The target is a bacterial acylphosphatase, and the binder is a nanobody of 117 residues. All structures and binding effects described here are computed, not measured.

Target sequence: MADREAHVIVSGRVQGVWFRASTKEAADRVGARGWVRNLPDGRVEALIQGSEEQVRAVIDFMKVGPPGARVEDIQVVWKEPDQVYDSFSITYA

Starting design: QVQLVESGGGLVQAGGSLRLSCAASGIILSKVINAWYRQDPGKQRALVARILPSGYITYDDSVKGRFTISRDNAKNTVHLQMNSLKPEDTAVYYCNALPLRLLRDYWGQGTQVTVSS

In silico complex, binder last:
């Protein structure tokens, strides 16, 4: 199975609303790997690895986010993986 | 309101086959993540097979090539075909449905699979 990788940045009301925790739960449940973190400027950043279908499922979740979130913009860049992750983690830089 | 009902478990000889079925009401299985989990005594439930709404399927390595998950959208059912059964496959098997947008699991009550040597 060919792994795909997406770099995702979401903007809006996305910090302090359980966004990272919910994204990790979604990623774990679809079987995707990678990480998610808060950025100092108030955005949330993720790197998502898996099949195209797994990665798209996590991206689709992030377009809406958890109930307390309001996602105003999402940026997605697809790229070739250069590092393999074996789990999905909340990180801090 | 959401109900998942497993069937098809039982006692089978090693090398045999079983087909597990999960009938759903109150939820549309084609729109959610479906999975089969197993539970050994004293352990947490472990993923056996998963099918995404897209149709993408993942298997635990120990069952790959022997088990097949499938979904019948018209009947709103999900199945696990279990071939070449081994005594190690003995466990309670649970149907799971997860609408990813809500992150709220629904579980069946489980069906026992016992594989004799």
């Amino acid at each position: 199975m060919a792994d795909r990788e997406a770099h995702v940045i979401v903007s809006g009301r996305v910090q302090g609303v359980w966004f990272r925790a919910s994204t990790k739960e979604a990623a774990d449940r679809v079987g995707a790997r990678g990480w998610v973190r808060n950025l100092p400027d108030g955005r949330v950043e993720a790197l998502i690895q898996g099949s195209e279908e797994q990665v798209r499922a996590v991206i689709d979740f992030m377009k809406v986010g958890p109930p307390g979130a309001r996602v105003e913009d999402i940026q997605v860049v697809w790229k070739e993986p250069d590092q393999v992750y074996d789990s999905f983690s909340i990180t801090y830089a | 309101q959401v109900q998942l009902v497993e069937s098809g478990g039982g006692l089978v000889q090693a090398g045999g086959s079983l087909r597990l079925s999960c009938a759903a009401s109150g939820i549309i299985l084609s729109k959610v993540i479906n999975a089969w989990y197993r539970q050994d005594p004293g352990k947490q439930r472990a993923l056996v097979a998963r099918i995404l709404p897209s149709g993408y399927i993942t298997y635990d390595d120990s069952v790959k090539g022997r088990f097949t998950i499938s979904r019948d959208n018209a009947k709103n059912t999900v199945h696990l075909q279990m071939n070449s059964l081994k005594p190690e496959d003995t466990a309670v098997y649970y149907c799971n449905a997860l609408p990813l947008r809500l992150l709220r699991d629904y579980w069946g009550q489980g069906t026992q699979v016992t594989v004799s040597s």

Numbering runs sequentially along each chain rather than by an antibody scheme. The starting design sits on a mostly helical patch of the target. In CDR1, I33 rests against target R29 and V30. In CDR2, R50 hydrogen-bonds to the backbone of those two residues, while L52, S54 and Y56 together cover target V30, S51, E53 and Q54. In CDR3, L98 lies against target R29, D105 forms a salt bridge with it, and L100 and L103 spread over target S22, E25, A26, V30, A57 and F61.

Each candidate mutates the binder and is compared with the current lead, which at first is the starting design.

## Candidate 1: R50G, L52F, D105N

These mutations replace R50, which bonds to the backbone of target R29 and V30; L52, which contacts target V30 and Q54; and D105, which pairs with target R29. The predicted interface is far worse than that of the current lead. No reliable binding mode emerges. Removing two polar anchors while enlarging a hydrophobic contact could be costly in several ways, which this candidate cannot separate.

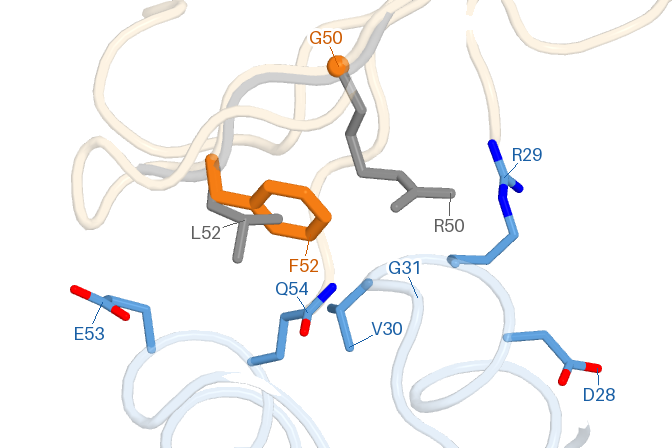
L52F and R50G overlaid on the earlier pose near target R29, V30, E53 and Q54, with old side chains gray, new ones orange and target residues blue. The close-ups each come from a single predicted structure, whose polar contacts are dashed; the description keeps to bonds found in a majority of the models.

## Candidate 2: L98Y

L98 touches only target R29. Following L98Y, the binder is predicted to bind more strongly, and this becomes the current lead. The tyrosine lies against both R29 and E25 and hydrogen-bonds to E25. A broad ring probably covers these two long side chains better than leucine can.

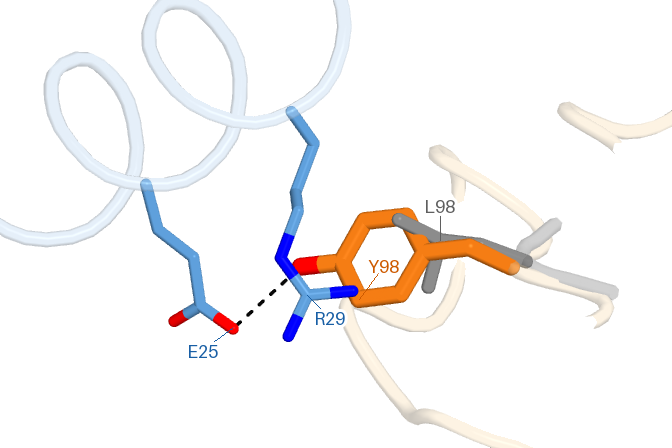
L98Y with target E25 and R29.

## Candidate 3: Y98H

Y98H puts a smaller, more polar ring in place of the tyrosine spanning target E25 and R29. This binder is expected to bind far more weakly than the current lead. Its placement is uncertain, so contacts offer no explanation, but the result suggests that aromaticity alone is not enough here.

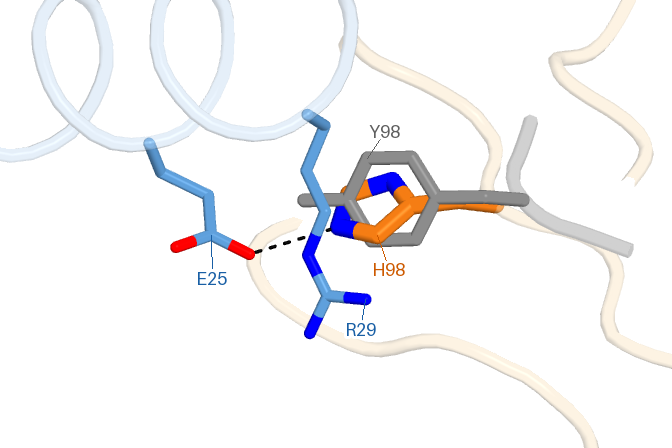
Y98H with target E25 and R29.

## Candidate 4: I33N, R101V

In the current lead, I33 contacts target R29 and V30, and R101 contacts target V64. The I33N, R101V variant is dropped, with much poorer predicted binding. The model cannot place it with confidence. A polar amide may suit V30 poorly, or valine may be too short to reach V64.

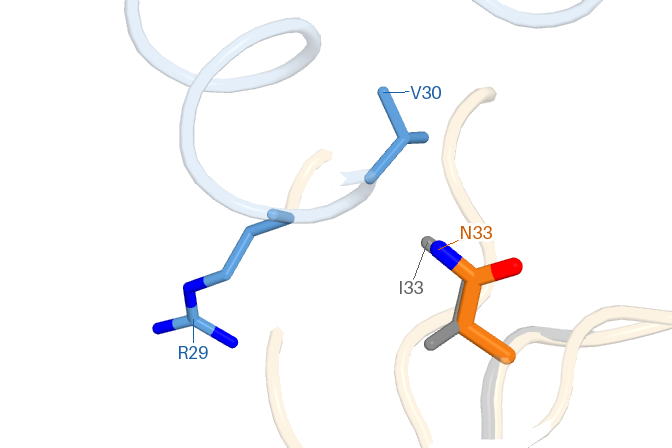
I33N overlaid on the earlier pose, with target R29 and V30.

## Candidate 5: L52M

L52 sits against target V30 and Q54. The modelled interface for L52M is far worse than that of the current lead. Methionine keeps both contacts and adds target E53, but binder I33 loses R29 and V30, and binder S54 loses E53. The longer, flexible side chain may disturb the seating of its neighbors, so hydrophobicity alone seems insufficient.

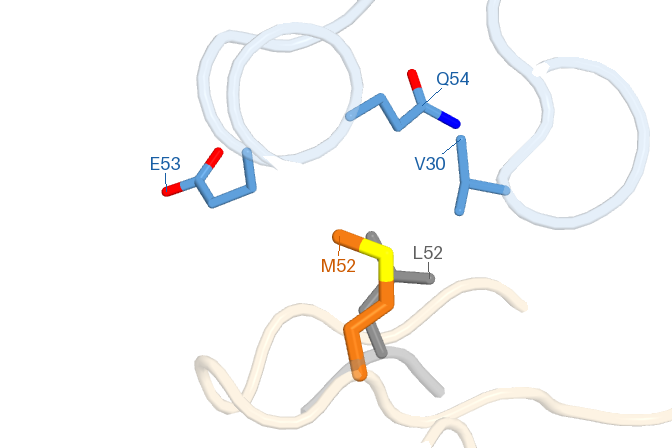
L52M with target V30, E53 and Q54.

## Candidate 6: L103S

L103 lies across target S22, E25, A26 and F61. With L103S, predicted binding is weaker. Serine only grazes F61, and probably leaves uncovered a largely nonpolar surface that leucine buries.

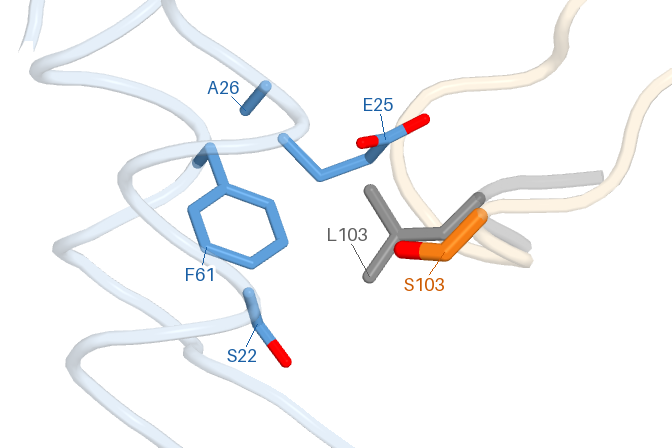
L103S with target S22, E25, A26 and F61.

## Candidate 7: I33V, S54R, R101L

Here I33 gives way to valine beside target R29 and V30, S54 to arginine beside target E53, and R101 to leucine beside target V64. This binder is computed to bind more strongly than the current lead, and all three mutations are carried forward.

L101 reaches target F61 as well as V64, while V33 makes only faint contact. Binder R54, G55 and Y56 now make backbone hydrogen bonds with target E53, although the arginine forms no salt bridge. Both the added hydrophobic contact and these bonds could contribute, and no mutation can be credited alone.

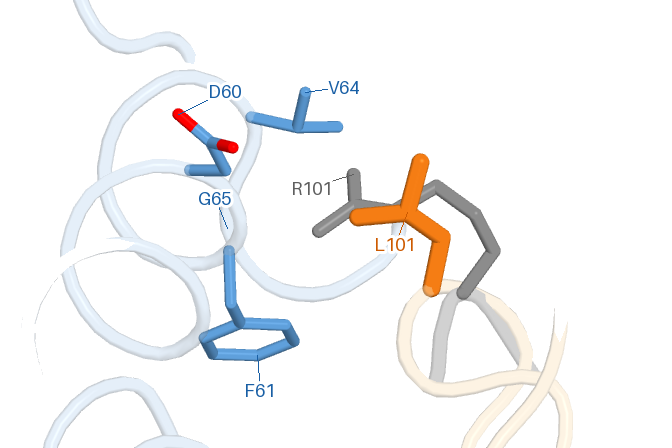
R101L with target D60, F61, V64 and G65.

## Candidate 8: L52F, Y98K, L101N

L52 now contacts target V30, E53 and Q54; Y98 bonds to target E25 and rests on R29; and L101 covers target F61 and V64. The variant carrying L52F, Y98K and L101N is set aside, as its predicted binding is much weaker. No dependable pose is found. Crowding at 52, a positive charge beside R29 and a polar group facing F61 are all possible causes.

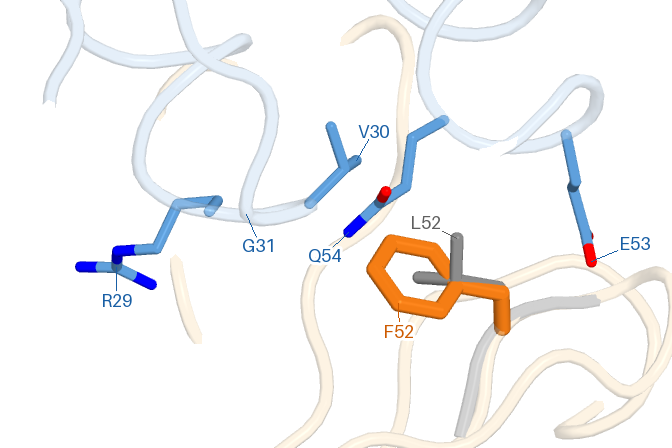
L52F overlaid on the earlier pose, with target R29, V30, G31, E53 and Q54.

## Candidate 9: L103Y

L103Y enlarges the residue covering target S22, E25, A26 and F61. The predicted interface is much poorer than that of the current lead. Tyrosine retains only S22, and binder Y98 loses its hydrogen bond to E25. Together with the serine result, this suggests a site that wants a medium-sized hydrophobic group and cannot seat this ring.

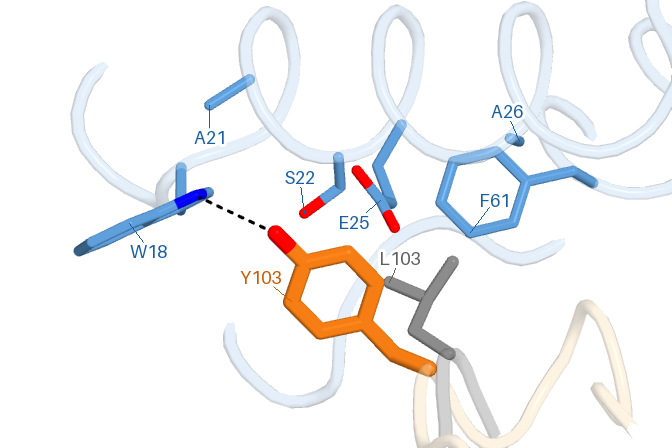
L103Y with target W18, A21, S22, E25, A26 and F61.

## Candidate 10: Y56T

Y56 contacts target S51, E53 and Q54 and makes a backbone hydrogen bond with E53. Following Y56T, the binder is predicted to bind about as strongly as before, and the current lead keeps its tyrosine.

Threonine gives up S51, retains the backbone bond and adds another hydrogen bond to E53. Elsewhere, binder R50 gains a bond to the backbone of target D28, while G55 loses its bond to target E53, L101 loses target V64 and L103 loses target E25. These changes appear to offset one another.

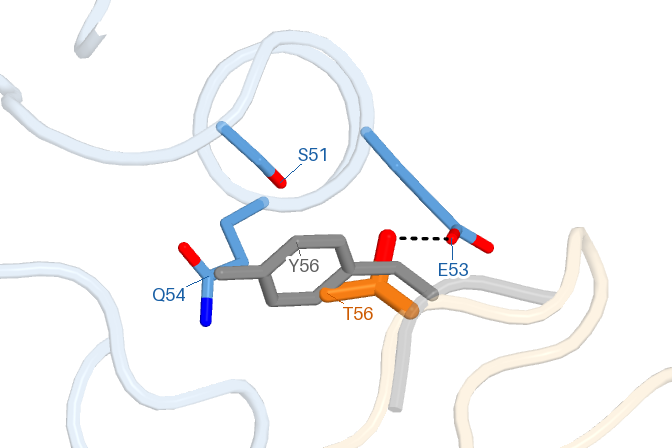
Y56T with target S51, E53 and Q54.

## Candidate 11: L52S, D105E

L52S shrinks the residue facing target V30, E53 and Q54, and D105E lengthens the acid paired with target R29. This binder is expected to bind far more weakly than the current lead, and its position on the target is unresolved. Since glutamate preserves the charge, lost packing at 52 is a plausible cause, though altered salt-bridge geometry cannot be excluded.

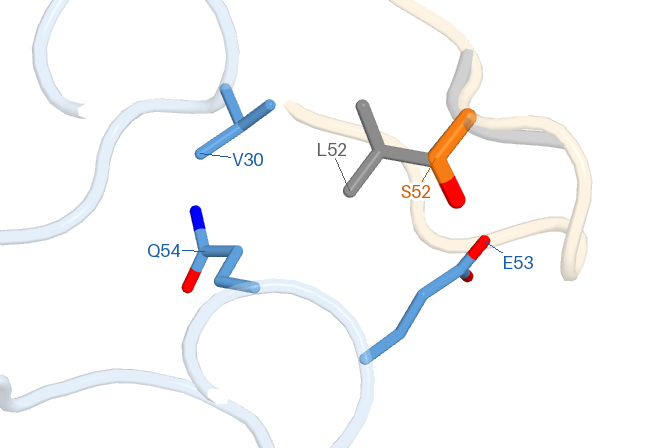
L52S overlaid on the earlier pose, with target V30, E53 and Q54.

## Candidate 12: R54L, Y98F

R54 lies against target E53 and bonds to it through the backbone, while Y98 bonds to target E25 and rests on R29. The R54L, Y98F variant has better predicted binding and is kept as the current lead.

L54 preserves both interactions with E53, F98 lies against E25 and R29, and binder N96 gains a hydrogen bond to R29. Neither the positive charge at 54 nor the hydroxyl at 98 appears necessary, although which mutation supplies the gain is unknown.

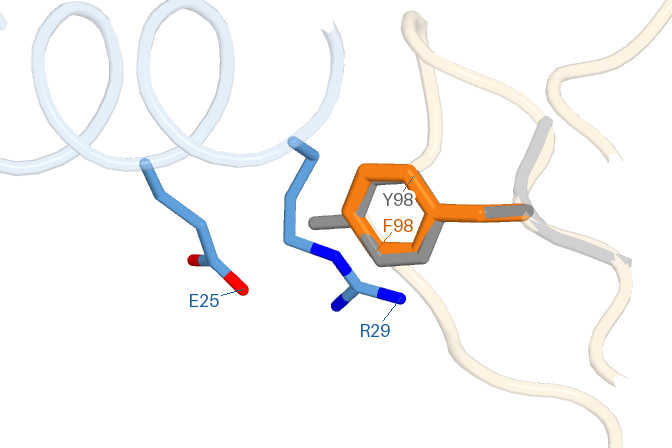
Y98F with target E25 and R29.

## Candidate 13: R50E, L52R, L101I

R50 bonds to the backbone of target R29 and V30, L52 contacts target V30, E53 and Q54, and L101 covers target F61 and V64. With R50E, L52R and L101I, the computed interface is far worse than that of the current lead. No credible pose results. Glutamate cannot donate hydrogen bonds as arginine does, and a charge at 52 may suit V30 poorly, but the three effects are confounded.

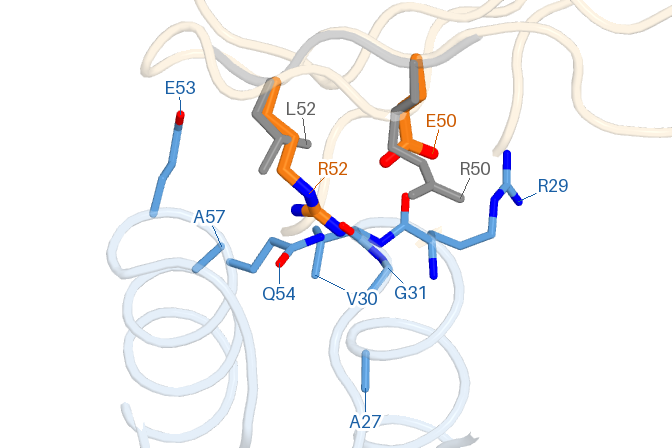
L52R and R50E overlaid on the earlier pose, with target R29, V30, G31, E53 and Q54.

## Candidate 14: V33F, Y56R, L103I

V33 lightly brushes target R29 and V30, Y56 covers target S51, E53 and Q54, and L103 spans target S22, E25, A26 and F61. Following V33F, Y56R and L103I, predicted binding is much weaker.

The binder shifts on the target. F33 meets target A26 and R29, while I103 has no stable contact. Binder R56 forms a salt bridge with target D60 but also lies near the like charge of the target's own R56. Binder R50 and L52 both lose interactions with target V30. The new contacts apparently fail to make up for those displaced.

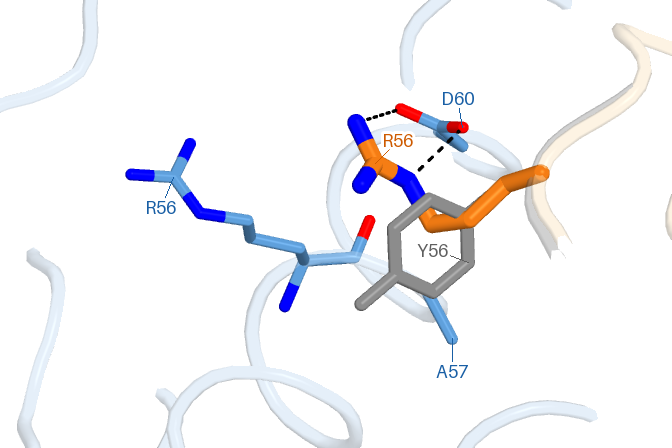
Y56R with target R56, A57 and D60, with the old binder overlaid on the new pose.

## Candidate 15: F98I

F98 covers target E25 and R29. With F98I, the binder is predicted to bind far more weakly than the current lead. Isoleucine touches only R29, and binder N96 loses its bond to that residue. Binder R50 trades its bond to the backbone of target V30 for one to D28. As with the original leucine, an aliphatic side chain seems unable to span both residues as a six-membered ring can.

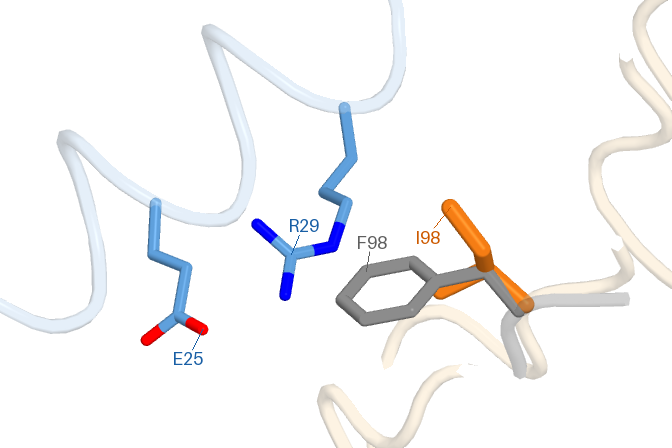
F98I with target E25 and R29.

## Candidate 16: L100A

L100 contacts target A26, V30 and A57. The L100A variant is rejected, with a large loss in predicted binding. Alanine only skims target V30 and F61. Binder R50 loses its bond to the V30 backbone and L101 loses target V64, although Y56 picks up target M1. The leucine probably fills the space between these small nonpolar residues and steadies the surrounding contacts.

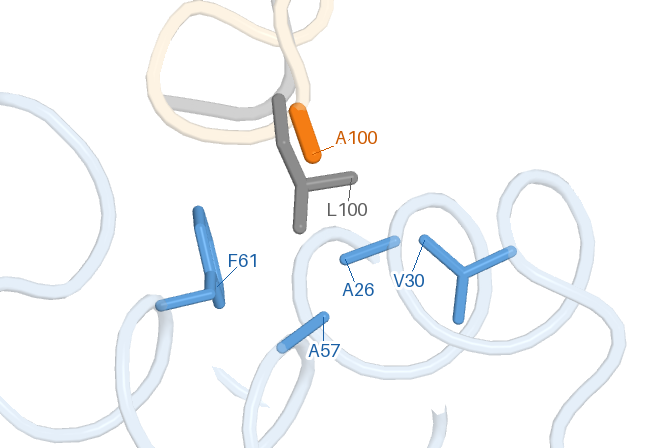
L100A with target A26, V30, A57 and F61.

## Candidate 17: L52R

L52R, on its own this time, replaces the leucine against target V30, E53 and Q54. The predicted interface is far worse than that of the current lead, with no well-defined pose. Although E53 offers an opposite charge nearby, the site seems to need leucine's compact nonpolar shape, consistent with the methionine result.

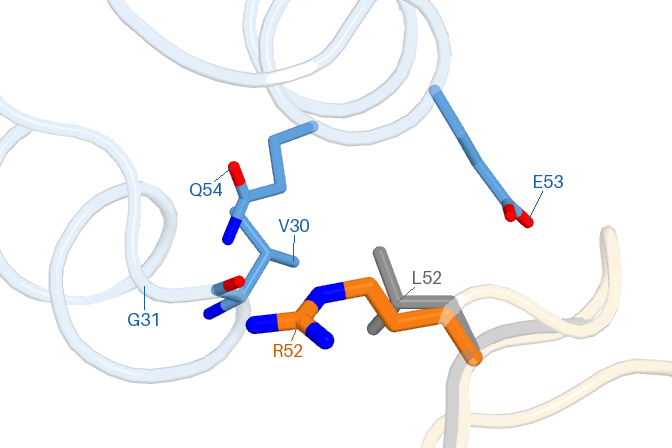
L52R overlaid on the earlier pose, with target V30, G31, E53 and Q54.

## Candidate 18: L52S, L54I

L52 contacts target V30, E53 and Q54, and L54 lies against E53 and bonds to it through the backbone. Following L52S and L54I, the binder is expected to bind much more weakly. It cannot be positioned reliably. Position 52 is the likelier cause, since 54 has accommodated serine, arginine and leucine, but isoleucine is not tested alone.

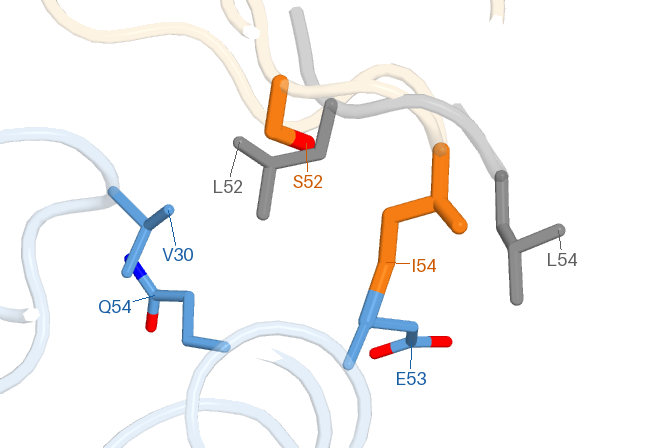
L52S and L54I with target V30, E53 and Q54.

## Candidate 19: P53K, D105N

Binder P53 has only a glancing contact with target E53, and D105 forms the salt bridge with target R29. With P53K and D105N, this binder is computed to bind more weakly than the current lead.

K53 makes a backbone hydrogen bond with E53, and N105 holds R29 by a hydrogen bond alone. Binder N96 loses its bond to R29, and L101 loses target V64. A looser hold on R29 may explain the decline, though removing proline could also relax CDR2.

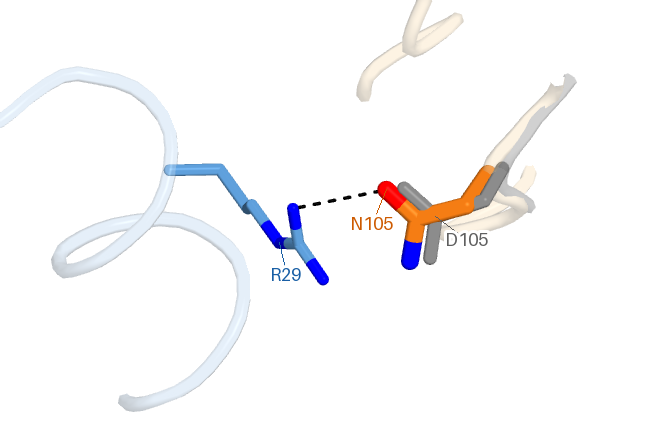
D105N with target R29.

## The final design and what the target favors

The best design overall is candidate 12, which differs from the start by I33V, S54L, L98F and R101L. Its interface is modelled with confidence, and its predicted binding is far better than that of the starting design.

Final design: QVQLVESGGGLVQAGGSLRLSCAASGIILSKVVNAWYRQDPGKQRALVARILPLGYITYDDSVKGRFTISRDNAKNTVHLQMNSLKPEDTAVYYCNAFPLLLLRDYWGQGTQVTVSS

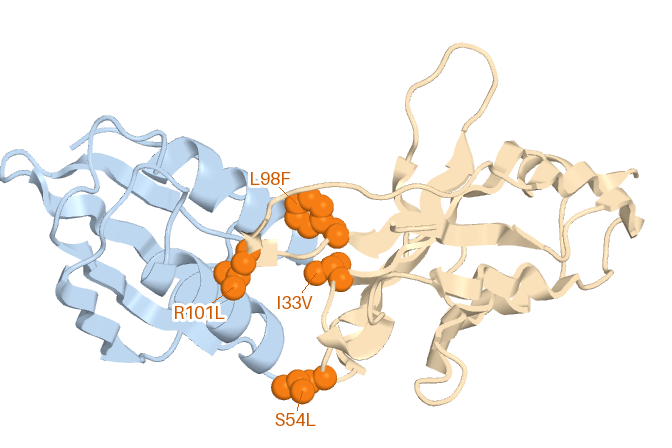
The whole final complex, with the target pale blue, the binder pale orange and side chains that differ from the start shown as orange spheres.

The predictions favor leucines fitted to the target's nonpolar surface: binder L52 on V30, L100 among A26, V30 and A57, and L103 across S22, E25, A26 and F61. Leucine at 101 extends this cover over F61 and V64, though its benefit is never isolated. Position 98 favors phenylalanine or tyrosine over target E25 and R29, with the ring apparently mattering more than the hydroxyl.

Polar contacts surround this core. Binder R50 bonds to the backbone of target R29 and V30, while N96 and D105 hold R29. Keeping R50 and D105 is the safer choice, although they are mutated only in combinations. Binder positions 54 to 56 engage target E53 through backbone bonds, which may explain the latitude for different side chains at 54 and for threonine at 56.

The predictions argue against replacing L52, even with methionine, and against alanine at 100, serine or tyrosine at 103, and histidine or isoleucine at 98. They favor side chains whose size and shape preserve neighboring contacts over those that add a contact while displacing others.